Q: The target is a sensory transduction regulator from Tsukamurella, possibly one domain of it. Its sequence is: MSDPGARFDVLRRRLESALGTVVPLRRDGEGTIRIEFGEAPASVQVYELTDGIDVYAVTQVIALDLPLTDQLVSDVEAAGESVQFGTLRLMRREVSADLVLQYTFPASELGGDALRDFVAFLLSQGLNARKRLVA

The starting nanobody is: QVQLVETGGGLVQPGGSLRLSCTASGFTFSLTSDHWVRQAPGKGLEWLSGISDIGDSKFYADSVKGRFTISRDNAKNTLYLQMNSLQPDDTAVYFCAKRVFDFSNYDYYYWGQGTQVTVSS

Structure prediction before any mutation:
Amino acid sequence: MSDPGARFDVLRRRLESALGTVVPLRRDGEGTIRIEFGEAPASVQVYELTDGIDVYAVTQVIALDLPLTDQLVSDVEAAGESVQFGTLRLMRREVSADLVLQYTFPASELGGDALRDFVAFLLSQGLNARKRLVA
Amino acid sequence: QVQLVETGGGLVQPGGSLRLSCTASGFTFSLTSDHWVRQAPGKGLEWLSGISDIGDSKFYADSVKGRFTISRDNAKNTLYLQMNSLQPDDTAVYFCAKRVFDFSNYDYYYWGQGTQVTVSS
Repeated sequence: MSDPGARFDVLRRRLESALGTVVPLRRDGEGTIRIEFGEAPASVQVYELTDGIDVYAVTQVIALDLPLTDQLVSDVEAAGESVQFGTLRLMRREVSADLVLQYTFPASELGGDALRDFVAFLLSQGLNARKRLVA
Repeated sequence: QVQLVETGGGLVQPGGSLRLSCTASGFTFSLTSDHWVRQAPGKGLEWLSGISDIGDSKFYADSVKGRFTISRDNAKNTLYLQMNSLQPDDTAVYFCAKRVFDFSNYDYYYWGQGTQVTVSS
């Protein structure tokens, strides 16, 4: 074991190298990687889930401030049926909700093109969900 | 530099109408939602209306529902508030606010400087 921050920086750089040529990304002051992906941006946090398992935790924001109605809840449930990886979640506010897609996966097993392709697939699900909710 | 500028405030008689505008510049965020908020003399902030970042889904506080209409022209980066049937209780400084997504600051807003609306009998 070395400094956990150094270990996580390796994983952050791996993600940045895999995605940086195909989508805009940047790192914030806390080490979170911010990804622009069409109209639905995402962030990736890296942390140790349990001993020996580091993860990429992806949260994609699909929409902000949707009016909170029974119809919205039904529409999100329906959109969620076509999500193969991750969970669509309504983050409730007082009179509105934000819609996010969340998925956490082990970091050490993917790299290069496989990592790029998986994250692109994951985020494409969120864009598709967004399109369904606008339609 | 992010900047929001409100215009269209002024003095109006009870029962009158005003249309406020808020023009945004310097924004680079891909996902925002738009809001109007007011502050009456000696009171806290009162949220009035919002429009979601997708679709033209609009929502209103009960105090203004039916009298105020929010709208947006994305080509002009301009947010509007049409205010009808104004009463003295609507006297306030009106602010536009753009909510941006930031995982570090989930509820982060950019604010305009405000425009005064005075409804005097």

Where is the site?

A: It spans strands, loops and parts of helices. All structures and binding effects here are inferred by computation, not observed. Numbering runs sequentially along each chain.

Q: The starting design is our reference. Is F101L, in CDR3, expected to increase affinity?

A: No, little change is expected, so the reference stays. Leucine keeps target V61 and trades L64 for P41, while binder F103 loses V61. A smaller hydrophobe seems sufficient.

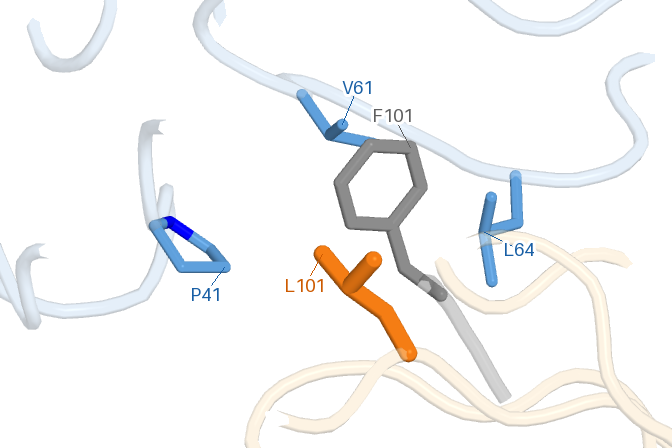
F101L near target P41, V61 and L64, with the old side chain gray, the new orange and the target blue. These views use one predicted model apiece and draw its polar contacts as dashes; a bond that most other predictions lack is treated as absent in the text.

Q: What is the net effect of H35F+D53R+F59Y, across CDR1 and CDR2?

A: A large predicted loss, with no reliable placement of the binder. In the reference, H35 hydrogen-bonds to target D65, F59 lies against that loop, and D53 forms a salt bridge with target R130. Arginine there could repel R130, but this step isolates no mutation.

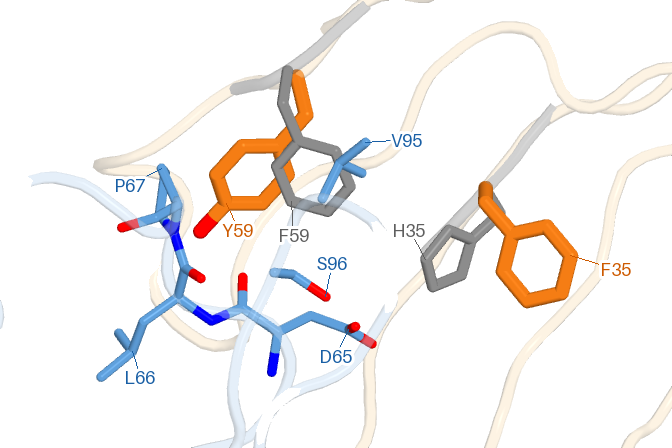
F59Y and H35F, overlaid on the earlier pose, near target D65, P67 and V95.

Q: Consider F103W in CDR3. Does it raise, lower or preserve binding?

A: It roughly preserves predicted binding and is not kept. The larger ring retains target S43, exchanges R34, A42 and V61 for target T32, Q45 and T59, and hydrogen-bonds to Q45. Gains and losses may cancel.

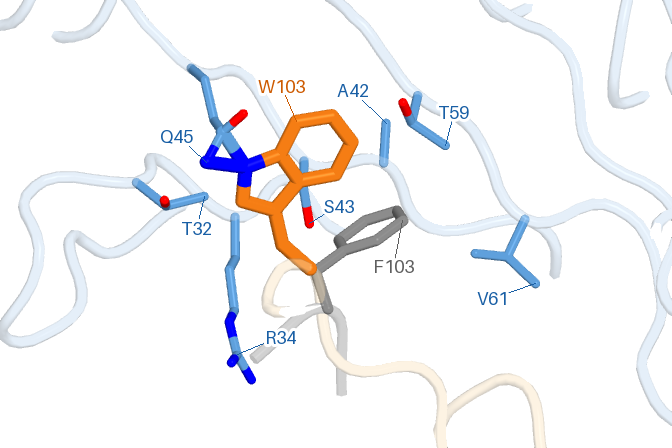
F103W among target R34, S43, Q45 and T59.

Q: How does S33H, in CDR1, affect the bound state?

A: It is predicted to destabilise it greatly, leaving the pose uncertain. Serine hydrogen-bonds to target D65, and a ring may not fit there.

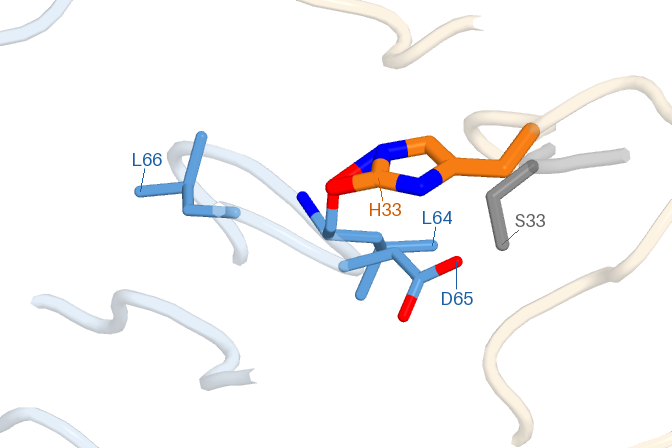
S33H beside target L64, D65 and L66.

Q: Is G55R, in CDR2, expected to increase affinity?

A: Yes, an increase is expected, and this becomes the reference. Glycine has no consistent contact, whereas arginine forms a salt bridge with target D75, rests against L133 and hydrogen-bonds to its backbone. That apparently outweighs some packing lost by binder D53, I54 and F103.

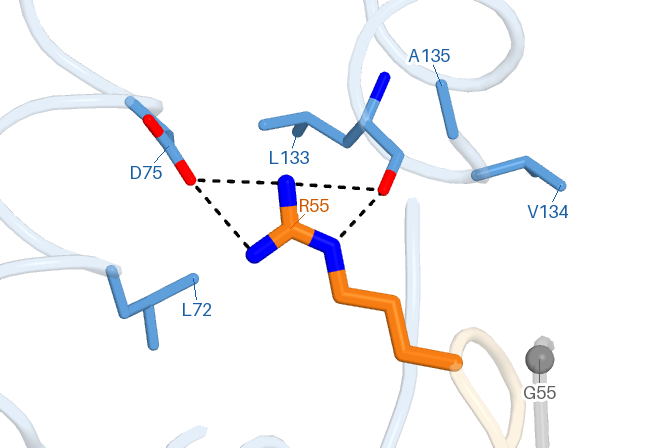
G55R near target L72, D75 and L133.

Q: What is the net effect of F59Y+R99Y+Y106R, in CDR2 and CDR3?

A: A large predicted loss, without a dependable pose. Tyrosine cannot replace R99's salt bridges to target D65 and D98, a plausible cause. However, F59's packing around target P67 and Y106's against D98 may also suffer.

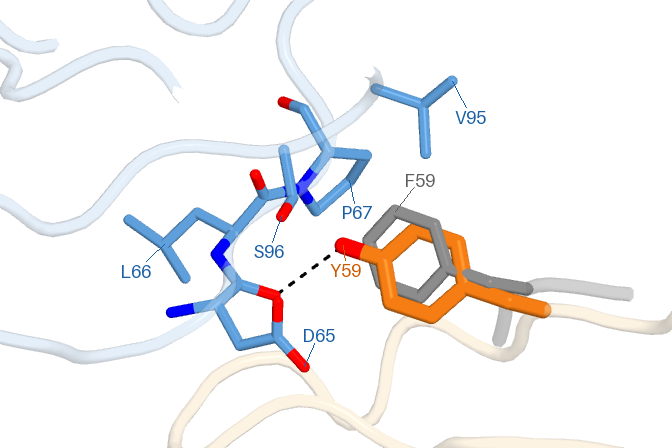
F59Y beside target D65, P67, V95 and S96.

Q: Does R99N alone raise, lower or preserve binding?

A: It sharply lowers predicted binding, and no clear pose emerges. Asparagine is short and neutral, suggesting that arginine's reach to target D65 and D98 matters despite the like charge of target R93 nearby.

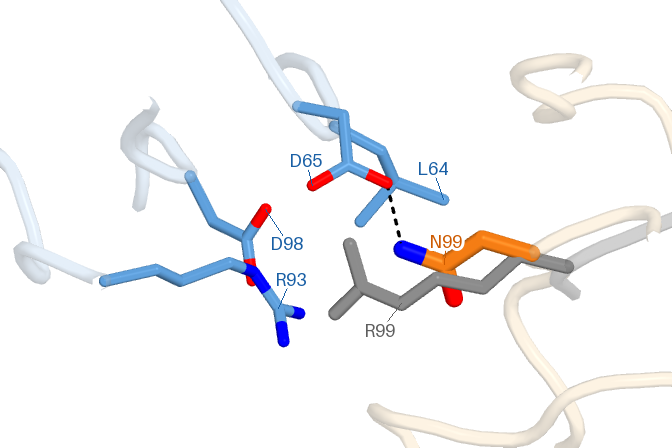
R99N near target D65, R93 and D98.

Q: How does F103W affect the bound state with R55 present?

A: Modelled stability is about the same, so F103 stays. Tryptophan now keeps target R34 and A42 and trades S43 for I35 and P41. Its differing placements suggest no single snug pocket.

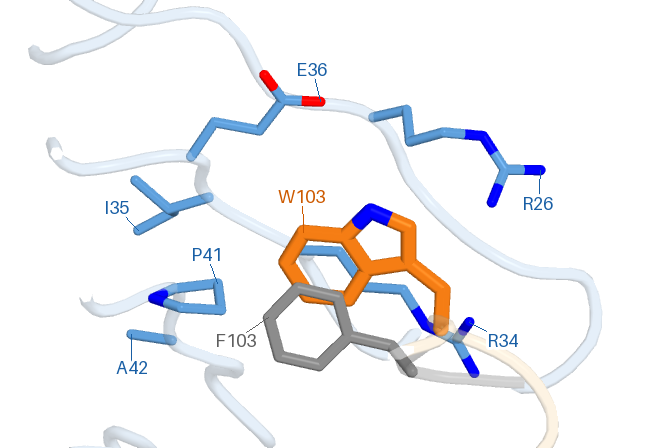
F103W, with the old binder overlaid on the new pose, near target R34, I35, P41 and A42.

Q: Is S33R expected to increase affinity?

A: No, a large decrease is expected, and the binder's placement is unresolved. Arginine complements target D65 in charge, but like histidine it is much bulkier than the hydrogen-bonding serine. Size probably governs this position.

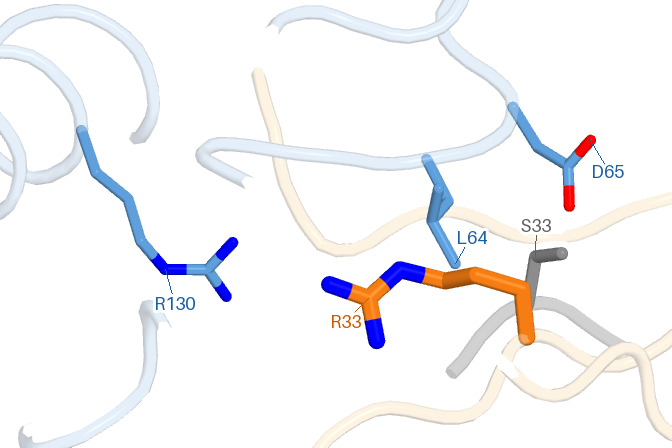
S33R near target L64, D65 and R130.

Q: What is the net effect of S30M+R99N+Y106K, in CDR1 and CDR3?

A: A large predicted loss. M30, like serine, only grazes the target. N99 hydrogen-bonds to target R93 but lacks the salt bridges, and K106 loses tyrosine's contact with D98. Binder F29 gains packing while F59 and F101 shed some. Given its effect alone, R99N could be enough.

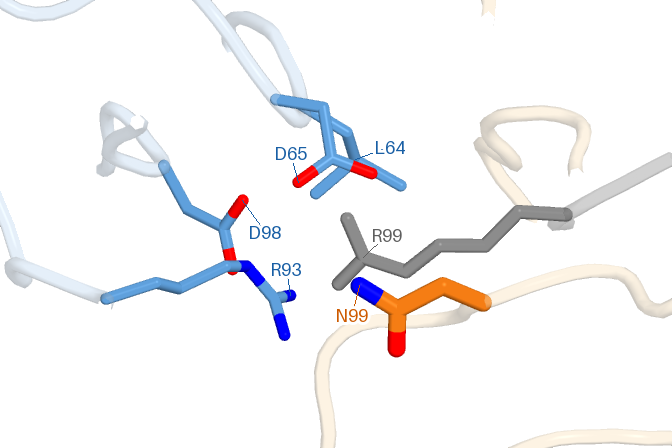
R99N beside target L64, D65, R93 and D98.

Q: Consider F29S in CDR1. What happens to binding?

A: It is predicted to be preserved, and the reference stands. Neither residue holds a lasting contact with the target.

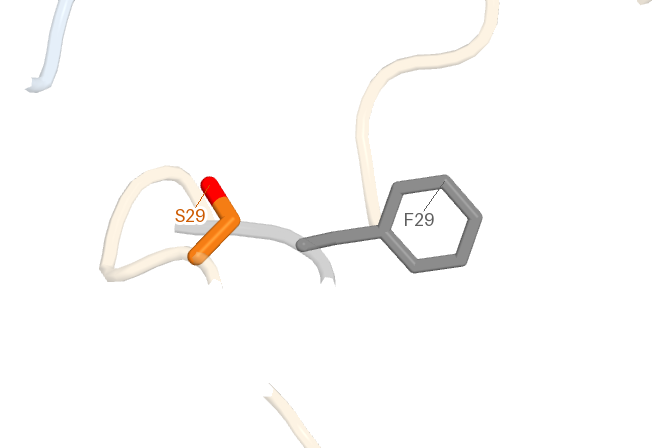
F29S, with no target residue near enough to draw.

Q: How does T32I, in the binder's CDR1, affect the bound state?

A: Its computed stability hardly changes, so the mutation is dropped. Both side chains merely brush target L64. Binder F103 gains contacts with target R34 and P41, while L31 loses A63.

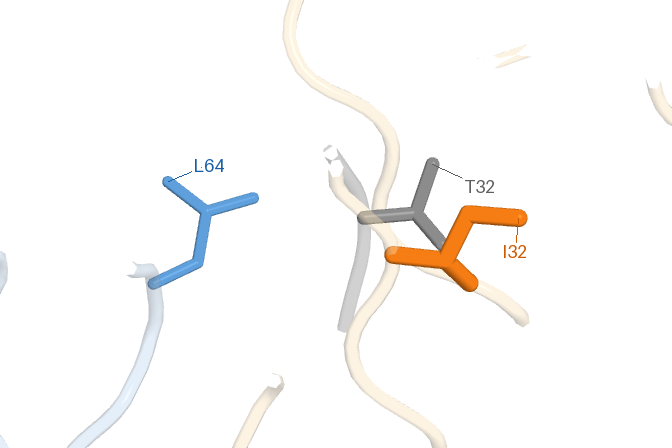
Binder T32I beside target L64.

Q: Is neighbouring L31I expected to increase affinity?

A: Yes, a gain is expected, making this the reference. Isoleucine keeps target V61 and L64, gives up P41 and A63, and reaches E39, A40, I62 and R130. Branching closer to the backbone may suit this partly hydrophobic patch.

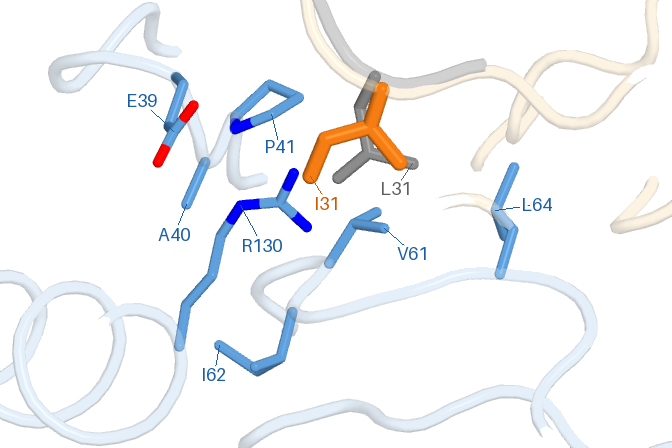
L31I among target E39, V61, I62, L64 and R130.

Q: What is the net effect of S52D in CDR2?

A: Essentially none is predicted, and serine stays. Either residue sits against target L66. Binder I54, R55 and R99 gain packing, perhaps offset by D53 losing its packing and backbone-to-backbone hydrogen bond with target L64.

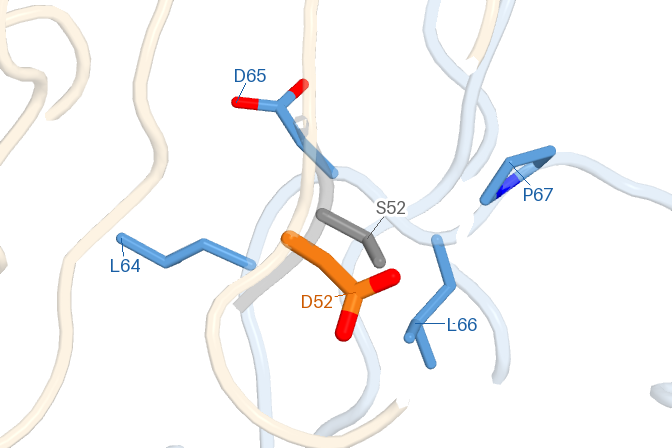
S52D near target L64, D65, L66 and P67.

Q: Consider I31L+T32Y+Y106W. Does it raise, lower or preserve binding?

A: It raises predicted binding and becomes the reference. Y106 by now only skims target M91, whereas tryptophan lies against T59, V61 and V100. The restored L31 keeps target I62 and R130, trading E39 and A40 for P41, and Y32 scarcely meets L64. Tryptophan's broad nonpolar face is a plausible contributor, but no variant separates the mutations.

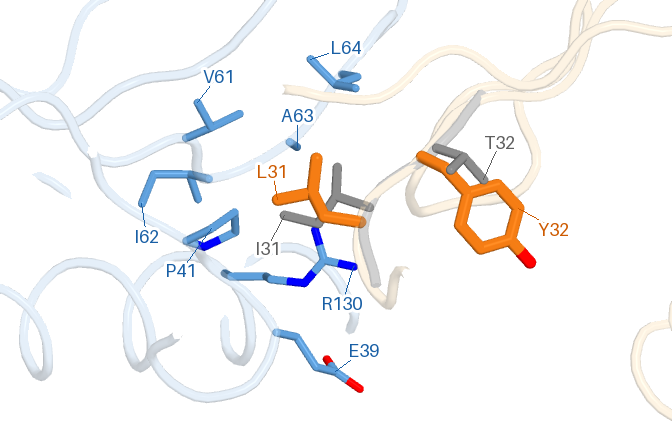
I31L and T32Y near target P41, V61, I62, L64 and R130.

Q: Which design is best overall?

A: The one carrying T32Y+G55R+Y106W, predicted to bind far better than the start: QVQLVETGGGLVQPGGSLRLSCTASGFTFSLYSDHWVRQAPGKGLEWLSGISDIRDSKFYADSVKGRFTISRDNAKNTLYLQMNSLQPDDTAVYFCAKRVFDFSNWDYYYWGQGTQVTVSS

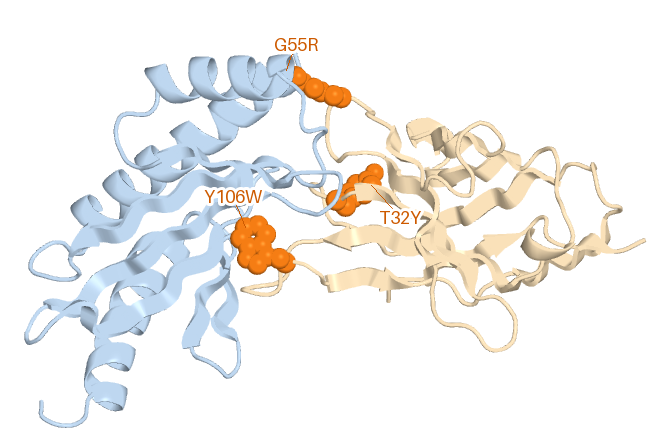
The final complex, target pale blue and binder pale orange, with side chains changed from the start as orange spheres.

Q: What does this target want from a binder?

A: The predictions favor surrounding target D65 with hydrogen bonds from a small S33 and from H35. They also favor matched charges: binder R99 with target D65 and D98, D53 with R130, R55 with D75, and D107 with R93.

Around these, they favor hydrophobic packing: an aliphatic residue at binder position 31, phenylalanine or leucine at 101 and probably tryptophan at 106, all near target V61, with binder I54 and F59 against target L66. Binder positions 29, 32, 52 and 103 tolerate the substitutions tried.

They argue against bulk at 33, against losing arginine at 99, and against H35F+D53R+F59Y, whose individual effects remain unknown.